Reading a nanobody interface on a DUF922 domain, one change at a time

The target is a DUF922 domain-containing protein from Acidobacteriota, a family whose name marks it as a domain of unknown function. The binder is a nanobody, a single antibody domain that reaches its target through three loops, CDR1, CDR2 and CDR3. No binding was measured here: the structures and the outcomes below are all computed predictions.

Target sequence: MRPNHRLPQNSPLKFVFPKITLAKQFARTRIDFSHFLKRRIFQMAITIRATPSTLTWANFTVTANQILDPADGTLVDAYTSFNYNLPNLPPRKVSGRLYFPDPWNISITPKAQVWTSVTQTAALLSHEQWHYDVGIVTGRALVRRLASASGATMGEMLSILNEAVTLHFHTRAGILQKRYDKDTRHGTNAYYQKIWKDRMTQCLANPKADQIGGFWL

Starting nanobody sequence: QVQLVESGGGLAQAGGSLRLSCAASGRTLSTYNMAWFRQPPGKEREFVAAGFSRYDYSYYADSVKGRFTISRDNAKNTVYLQMNSLKPEDTAVYYCAAAGVLSLKFPGNYDYWGQGTQVTVSS

Predicted structure:
């Protein structure tokens, strides 16, 4: 019997596993989970690191007055967004082309304020957590864009980075932040709070998500 | 921790040139990403230019490419913006900014800011 063909079955896998499904699998076989996960999510060698991942009220700056939401002019009890840090690591060179660093940990930190007179409830904190989670999920979409990008010069790399950050962290995140507050009435509509919370939970569980609730990430 | 002071603004005619300076004190600029932003009358602050000193690299907003040059002199702890072929649209308050991380064109990621210097370009 002759082996008479080549099959592409030994080709590198270029897809990202669902993070939750993969983590469940390897929780039962502890050895090499970290190594296997790194190989299976090679396209995620650029990572989003949220510090913290879960908000507490200690993450909020207390204000003397209600906060003016610049998006709609509403005075609100709490206002949350995110900051992002892009570490100073050199690009990789591969055959005369530049690629983003590997590893490269893009950090997300809270940008959060709460009015001193407001009762700091779990419900309000959950509403604000969603605003913070936008940085995580739009950041994952940014990471996928950067992982496939290359340029001939540092100028091209910085232009690619500027465009990606503008699109994901500013344009798309801004649309999501506004739509969420419109639907939830700044956290006072429990029906839409649950809908958007469930959507964010599903989105956080899928590192390949490119949409939430029909909106681009 | 870092203090930035801009100078060199003033009145120029269209087609003219100005050179802005941003002197730093408190810490050296050698490891900071440096940028110039501007705020035109009645408009939001906008990006002008950035320099990444570790890699001797600069990038510019499209509206100023080929006309403006960011540079630095680490011995003088100073960053410059050479502005040539000035247009009335360049009229703004110009701000120098510094960050320890890649902050690109996004003002929210710069840790230190100067007070600004007025540039006015007449027709």
């Amino acid at each position: 019997m002759r082996p008479n063909h080549r099959l592409p079955q030994n080709s590198p896998l270029k897809f990202v596993f669902p993070k939750i499904t993969l983590a469940k699998q390897f929780a039962r076989t502890r050895i090499d989970f970290s190594h296997f996960l790194k190989r299976r999510i090679f396209q995620m060698a650029i990572t989003i690191r949220a510090t913290p991942s879960t908000l507490t009220w200690a993450n909020f700056t207390v204000t003397a007055n209600q906060i003016l939401d610049p998006a709609d002019g509403t005075l609100v009890d709490a206002y949350t967004s995110f900051n992002y840090n892009l570490p100073n690591l050199p690009p990789r060179k591969v055959s005369g082309r530049l690629y983003f660093p590997d590893p490269w940990n893009i950090s997300i930190t809270p940008k959060a304020q709460v009015w001193t007179s407001v009762t700091q409830t779990a419900a309000l904190l959950s509403h604000e957590q969603w605003h913070y989670d936008v940085g995580i999920v739009t950041g994952r979409a940014l990471v996928r864009r950067l992982a496939s990008a290359s340029g001939a010069t540092m100028g091209e790399m910085l232009s690619i980075l500027n465009e990606a950050v503008t699109l994901h962290f500013h344009t798309r995140a801004g649309i999501l932040q506004k739509r969420y507050d419109k639907d939830t009435r700044h956290g006072t509509n429990a029906y839409y709070q649950k809908i958007w919370k469930d959507r964010m939970t599903q989105c956080l569980a899928n590192p390949k998500a490119d949409q939430i609730g029909g909106f681009w990430l | 921790q870092v203090q930035l002071v801009e100078s060199g603004g003033g009145l120029a005619q269209a087609g003219g040139s100005l050179r802005l300076s941003c002197a730093a004190s408190g810490r050296t600029l050698s490891t900071y990403n440096m940028a110039w932003f501007r705020q035109p009358p009645g408009k939001e602050r906008e990006f002008v230019a950035a320099g990444f000193s570790r890699y001797d690299y600069s990038y510019y907003a499209d509206s100023v490419k080929g006309r403006f040059t960011i540079s630095r002199d680490n011995a003088k702890n100073t960053v410059y913006l050479q502005m040539n072929s000035l247009k009335p649209e360049d009229t703004a308050v110009y701000y120098c900014a510094a960050a320890g991380v890649l902050s690109l064109k996004f003002p929210g990621n710069y840790d230190y800011w100067g007070q600004g210097t007025q540039v006015t370009v007449s027709s």

Residues are numbered sequentially along each chain, not by an antibody scheme. The modelled site on the target has two sides. One is helical and runs from Met154 to His170, offering mostly greasy side chains such as Leu158, Leu161 and Val165, with the polar Asn162 and Thr166 among them. The other is a strand and loop region that includes Tyr84, Leu86 and Asn88. In the starting nanobody, CDR2 places Tyr57 and Tyr59 against the helical side. CDR3 does much of the rest: Leu102 pairs with target Leu86, Leu104 and Phe106 pack against the helical side, and Asn109 meets Tyr84. CDR1 contributes Asn33, which hydrogen-bonds Asn88.

Each mutant below is compared with the parent, meaning the best design so far. A mutant becomes the new parent only if it is predicted to be better.

What happens when CDR3 residue Lys105 is replaced by threonine, Lys105Thr? Predicted affinity increases, and this mutant becomes the parent. In the starting design, Lys105 hydrogen-bonds target Thr166 and also bonds Asn162 through its backbone. Thr105 gives up the Thr166 bond, and its own side chain now hydrogen-bonds Asn162 and packs against it. The pose shifts as well: the binder's Phe106 gains contact with Asn162 and Tyr59 with Ser159, while Leu104 loses its packing on Leu86. A likely reason is that a small polar side chain suits the surface beside Asn162 better than a long charged one.

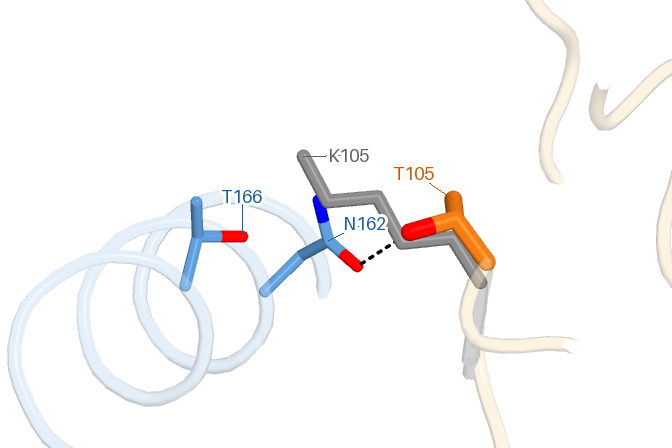
Close-up of Lys105Thr, with the old side chain in gray, the new one in orange, and target residues Asn162 and Thr166 in blue. These views use one predicted model apiece and draw its polar contacts as dashes; the text counts only contacts that most of the models share.

Can a change at the edge of CDR3 matter, as in Val101Lys? The calculation favors it, and the lysine is carried forward. The contacts do not explain why. Val101 only grazes Asn85, Leu86 and Asn88 on the target, and Lys101 has just a light touch on Asn85. Elsewhere the pose shifts and contacts disappear, including the hydrogen bond from the binder's Asn33 to Asn88 and the packing of Leu102 on Leu89. One modest inference is that a polar side chain is more comfortable than a greasy one at a spot with so little to pack against.

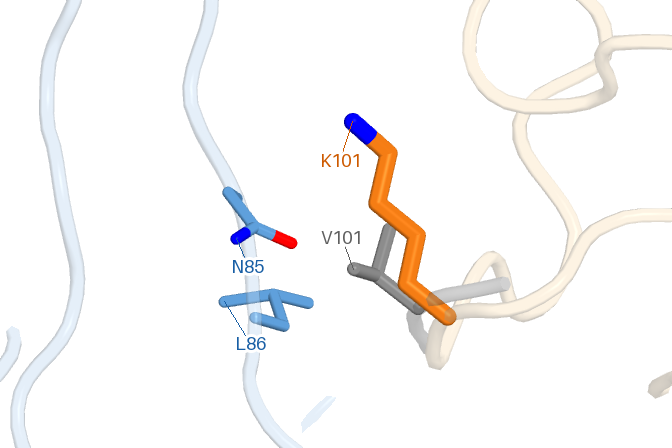
Close-up of Val101Lys, with target residues Asn85 and Leu86.

What if one aromatic residue in CDR2 is exchanged for a larger one, Tyr55Trp? Predicted affinity rises again, and Trp55 joins the parent. Tyr55 packs on target residues Leu89 and Met154 and hydrogen-bonds the backbone of Leu89. Trp55 bonds the backbone of Asn88 instead and spreads over Pro90, Pro91, Met154, Met157, Leu158 and Leu161, so it touches both the loop and the helical side. The binder's Asn33 and the backbone of Gly100 also bond Asn88 in this model, and Tyr59 bonds Ser159. The broad, mostly nonpolar indole probably suits this greasy patch better than the smaller phenol ring.

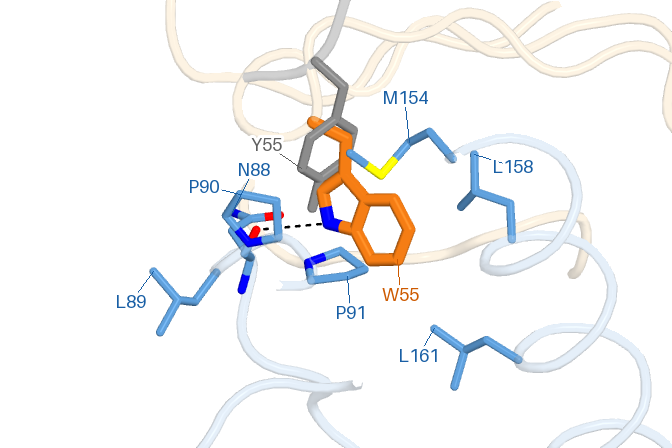
Close-up of Tyr55Trp, with target residues Asn88, Leu89, Pro90, Pro91, Met154, Leu158 and Leu161.

Does Tyr59, also in CDR2, need to be aromatic, or will Tyr59Met do? The prediction barely moves, so the parent keeps its tyrosine. Tyr59 packs on Leu158 and Ser159 and hydrogen-bonds Ser159. Met59 loses that bond but still covers Leu158 and adds contact with Asn162, while Trp55 gives up its packing on Met154. A flexible nonpolar side chain apparently does about as well here as the tyrosine.

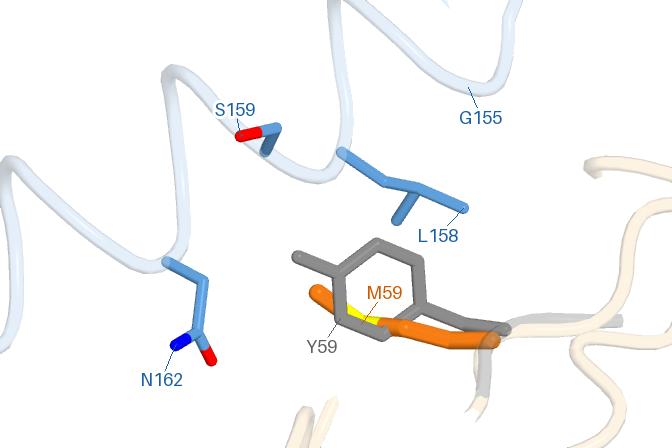
Close-up of Tyr59Met, with target residues Gly155, Leu158, Ser159 and Asn162.

And if the ring stays but its hydroxyl goes, as in Tyr59Phe? Again the calculation sees no real difference, and the parent is unchanged. Phe59 packs on the same Leu158 and Ser159, and only the hydrogen bond to Ser159 is missing. Since the methionine mutant also lacks that bond at no clear cost, the bond seems to add little to the predicted affinity.

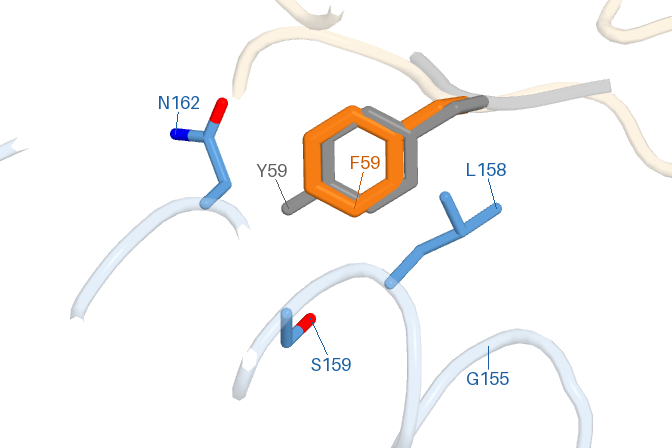
Close-up of Tyr59Phe, with target residues Gly155, Leu158, Ser159 and Asn162.

Could a smaller, more polar ring take over from the tryptophan, Trp55His? This one is disfavored, and Trp55 stays. His55 keeps only the packing on Met154. The contacts with the prolines, Met157, Leu158 and Leu161 vanish, as does the bond to the backbone of Asn88. Nearby, Tyr59 loses its bond to Ser159, and Leu104 loses its packing on Leu86 and Val165. Histidine is probably too small and too polar to cover the nonpolar surface that tryptophan fills.

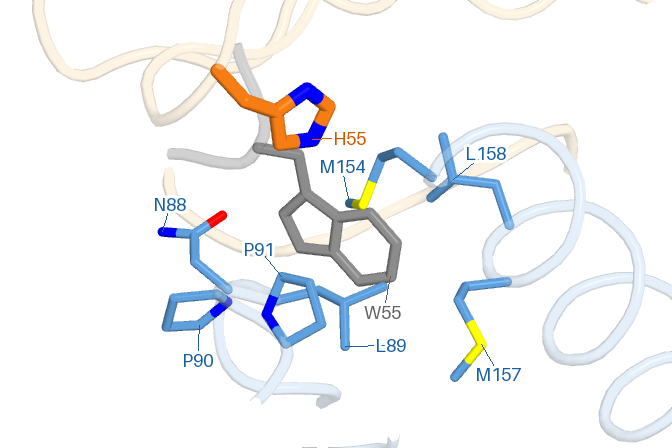
Close-up of Trp55His, with target residues Asn88, Leu89, Pro90, Pro91, Met154, Met157 and Leu158.

Is the positive charge at position 101 important, or can a neutral side chain replace it, Lys101Gln? The mutant comes out level with the parent, which keeps its lysine. In this comparison Lys101 hydrogen-bonds Asn85 and packs on it. Gln101 still packs on Asn85 and bonds the backbone of Leu86. Trp55 switches its bond from the backbone of Asn88 to that of Leu89, and the backbone bond from Gly100 to Asn88 is lost, while Leu102 gains contact with Leu161. The charge itself therefore does not look essential; a long polar side chain may be enough.

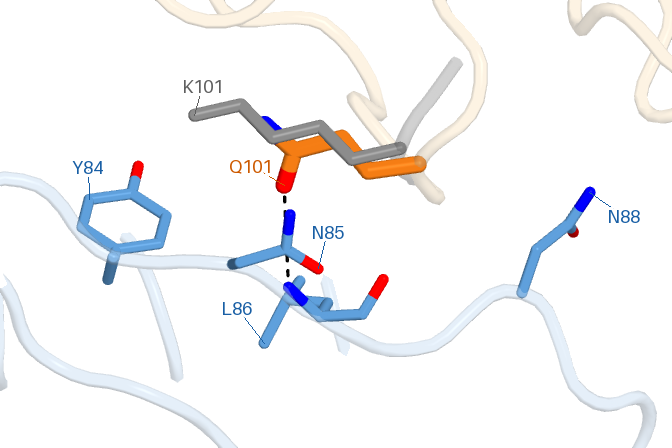
Close-up of Lys101Gln, with target residues Tyr84, Asn85, Leu86 and Asn88.

What does a negative charge do in the middle of CDR3's greasy contact, Leu104Glu? Predicted affinity falls sharply, and the change is dropped. In the parent, Leu104 packs on Leu86, Leu161, Asn162 and Val165. With Glu104 the modelling no longer settles on a trustworthy placement of the binder, so there are no new contacts to interpret. The likely problem is a charged side chain placed among nonpolar neighbors.

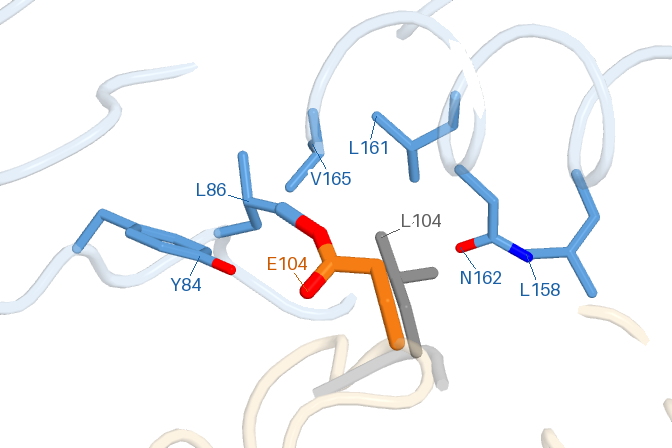
Close-up of Leu104Glu, with target residues Tyr84, Leu86, Leu158, Leu161, Asn162 and Val165.

Would an extra hydroxyl help the aromatic residue near the end of the helical patch, Phe106Tyr? The calculation says no: predicted affinity decreases, and Phe106 remains. Tyr106 does gain a hydrogen bond to Thr166, and it still packs on Val165, Thr166 and His170. It loses contact with Asn162, though, and so does Leu104, while the backbone bond from Thr105 to Asn162 also goes. The added polar group seems to cost more around Asn162 than its new bond returns.

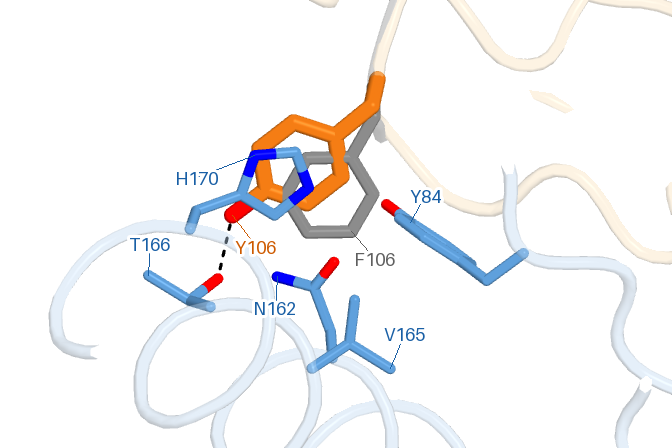
Close-up of Phe106Tyr, with target residues Tyr84, Asn162, Val165, Thr166 and His170.

Can a long charged side chain return to position 105, this time as Thr105Arg? It is predicted to bind less well, and the parent keeps its threonine. Thr105 holds Asn162 through both backbone and side chain and packs against it. Arg105 swaps all of this for a hydrogen bond to Thr166. Tyr59 moves from Ser159 to Asn162, and Phe106 loses its contact with Asn162. The starting lysine also bonded Thr166 and also fared worse than threonine, so reaching that residue does not appear to make up for a bulky charged side chain here.

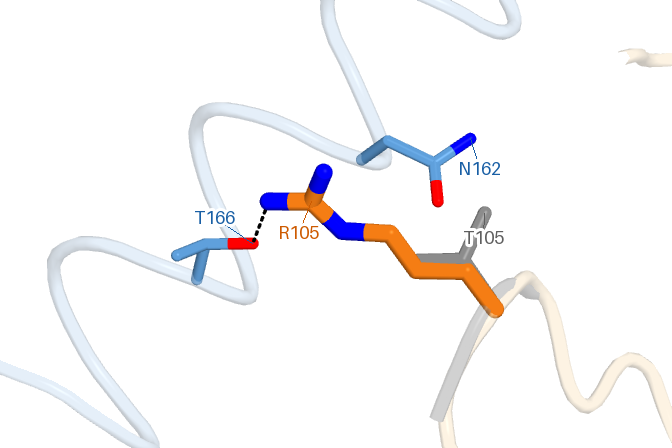
Close-up of Thr105Arg, with target residues Asn162 and Thr166.

What if CDR3 is altered at two places together, Gly100Asp/Asn109Gly? The double mutant is predicted to bind about as well as the parent, which stands. Asp100 keeps the backbone hydrogen bond to Asn88, as might be expected of a contact that does not rely on the side chain. Gly109 has no lasting contact with the target, whereas Asn109 bonds Tyr84 and packs on it. Losing that contact may matter little, but with the changes made together, a small cost at one position could be hidden by a small gain at the other.

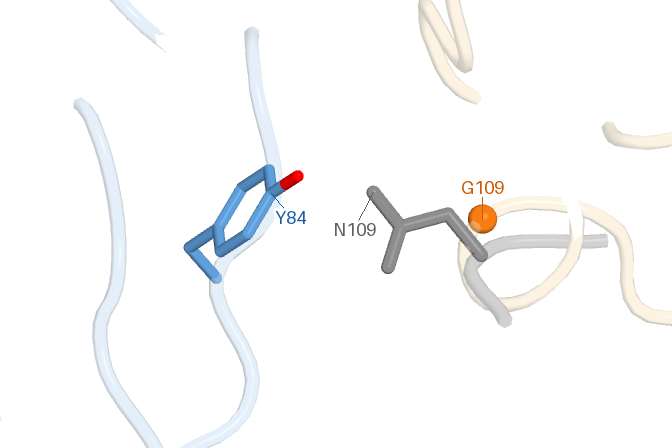
Close-up of Asn109Gly, with target residue Tyr84.

How exacting is position 104 about size, if the side chain stays greasy, as in Leu104Val? Predicted affinity drops, though not as steeply as with glutamate, and the leucine is retained. Val104 touches only Asn162, losing Leu86, Leu161 and Val165. The backbone bonds from Gly100 to Asn88 and from Thr105 to Asn162 go too, and Trp55 shifts its bond to the backbone of Leu89. Valine has the right polarity, but it is probably too short to fill the space leucine occupies.

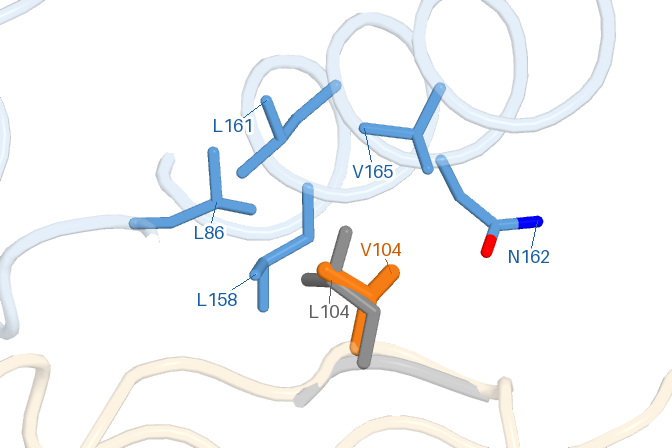
Close-up of Leu104Val, with target residues Leu86, Leu158, Leu161, Asn162 and Val165.

How much rests on the tryptophan side chain as a whole? Trp55Ala removes nearly all of it. The calculation disfavors the mutant, so Trp55 stays. Ala55 makes no steady contact with the target. Tyr57 also loses Gly155, and Tyr59 loses its bond to Ser159, while Leu102 picks up contacts with Leu89 and Leu161 that do not make up the difference. Alanine is simply too small to cover the patch, which fits the weaker predictions for tyrosine and histidine at this position.

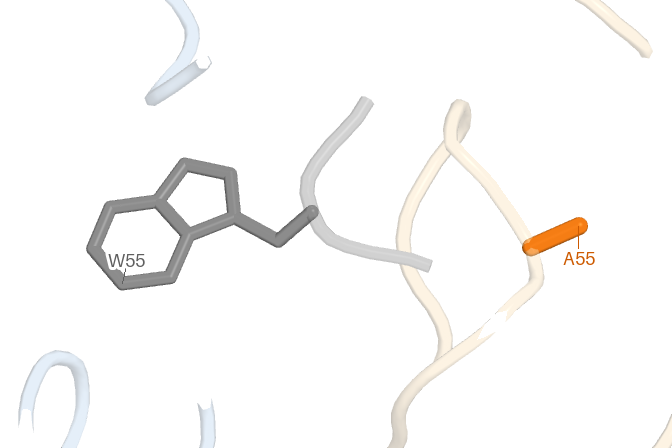
Close-up of Trp55Ala, with the old binder laid onto the new pose and no target residue close enough to be drawn.

Does Phe106 need its ring, or would another greasy side chain serve, Phe106Leu? Predicted affinity collapses, and phenylalanine is kept. Leu106 packs only on His170, losing Asn162, Val165 and Thr166. The disturbance spreads: Trp55 and the backbone of Gly100 both lose their bonds to Asn88, and Tyr59 loses its packing on Ser159. The flat aromatic ring probably covers this surface in a way leucine cannot.

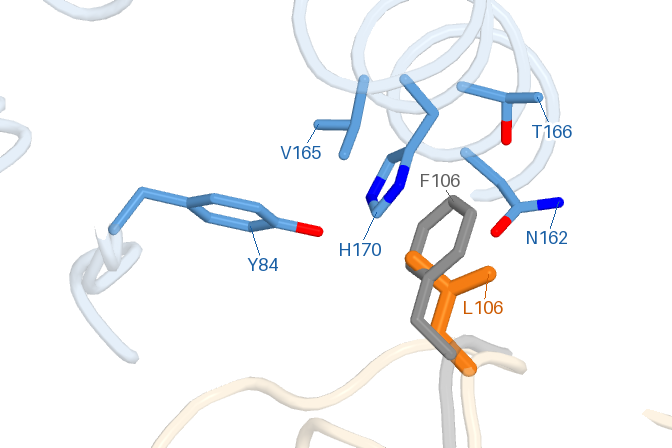
Close-up of Phe106Leu, with target residues Tyr84, Asn162, Val165, Thr166 and His170.

Is the hydroxyl of Tyr57 in CDR2 doing anything, or is Tyr57Phe equivalent? The two are predicted to be about equal, and the parent does not change. Phe57 packs on Met154, Gly155 and Leu158 just as Tyr57 does. The hydroxyl makes no modelled bond to the target, so it is no surprise that little is lost with it.

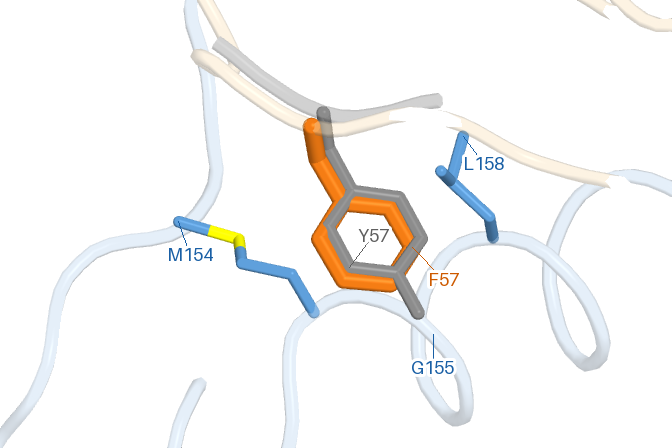
Close-up of Tyr57Phe, with target residues Met154, Gly155 and Leu158.

What comes of trimming CDR2 and lengthening a CDR3 side chain together, Arg54Ala/Asn109Gln? The calculation favors the pair, and both changes are adopted. Ala54 still packs on Asn88, as Arg54 did. Gln109 still packs on Tyr84 but loses the hydrogen bond that Asn109 made there. Nothing in these contacts accounts for the gain, and no mutant separates the two changes, so neither can be given the credit.

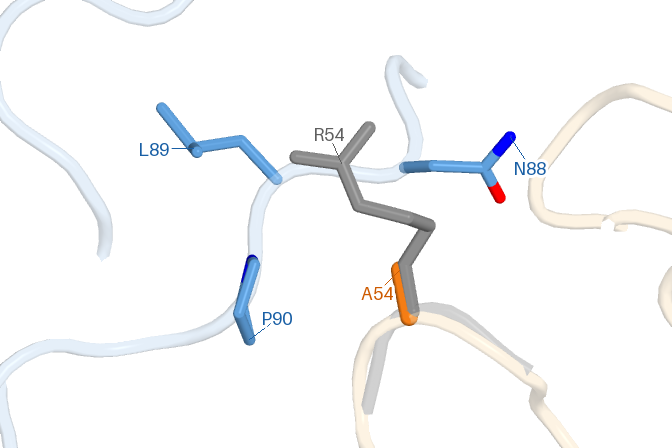
Close-up of Arg54Ala, with target residues Asn88, Leu89 and Pro90.

This last mutant is the best design overall, and its predicted affinity is far above that of the starting nanobody. It carries Arg54Ala, Tyr55Trp, Val101Lys, Lys105Thr and Asn109Gln, and its interface is modelled with confidence.

Final nanobody sequence: QVQLVESGGGLAQAGGSLRLSCAASGRTLSTYNMAWFRQPPGKEREFVAAGFSAWDYSYYADSVKGRFTISRDNAKNTVYLQMNSLKPEDTAVYYCAAAGKLSLTFPGQYDYWGQGTQVTVSS

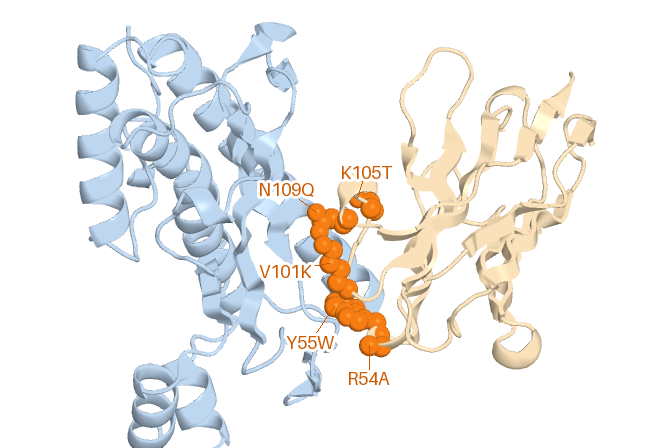
The whole final complex, with the target in pale blue, the binder in pale orange, and the side chains that differ from the start shown as orange spheres.

So what does this target want from a binder? The predictions favor a greasy, well-filled contact with the helical side, centered on a few demanding positions. Position 55 calls for a large aromatic side chain: tryptophan is preferred to tyrosine, histidine and alanine. Position 104 wants leucine, since valine is too small and glutamate brings a charge where it is poorly tolerated. Position 106 wants phenylalanine; a tyrosine hydroxyl weakens the prediction, and losing the ring weakens it far more.

Beside these, position 105 favors a small polar residue that can engage Asn162. Lysine and arginine both do worse there, even though each reaches Thr166.

Other positions are more forgiving. Position 59 accepts tyrosine, phenylalanine or methionine, and position 57 accepts tyrosine or phenylalanine, so some nonpolar cover over Leu158 seems to matter more than a hydroxyl. At position 101, lysine is preferred to valine and glutamine matches lysine, which points to a polar side chain, though the contacts give little reason for it. Positions 54, 100 and 109 were changed only in pairs, so their separate effects remain open.

The broader lesson is that a new hydrogen bond is not automatically a gain. Tyr106 and Arg105 each form one with Thr166, yet both are predicted to be worse. For this site, the predictions favor filling the nonpolar surface first, keeping the contacts around Asn162, and keeping charge away from position 104.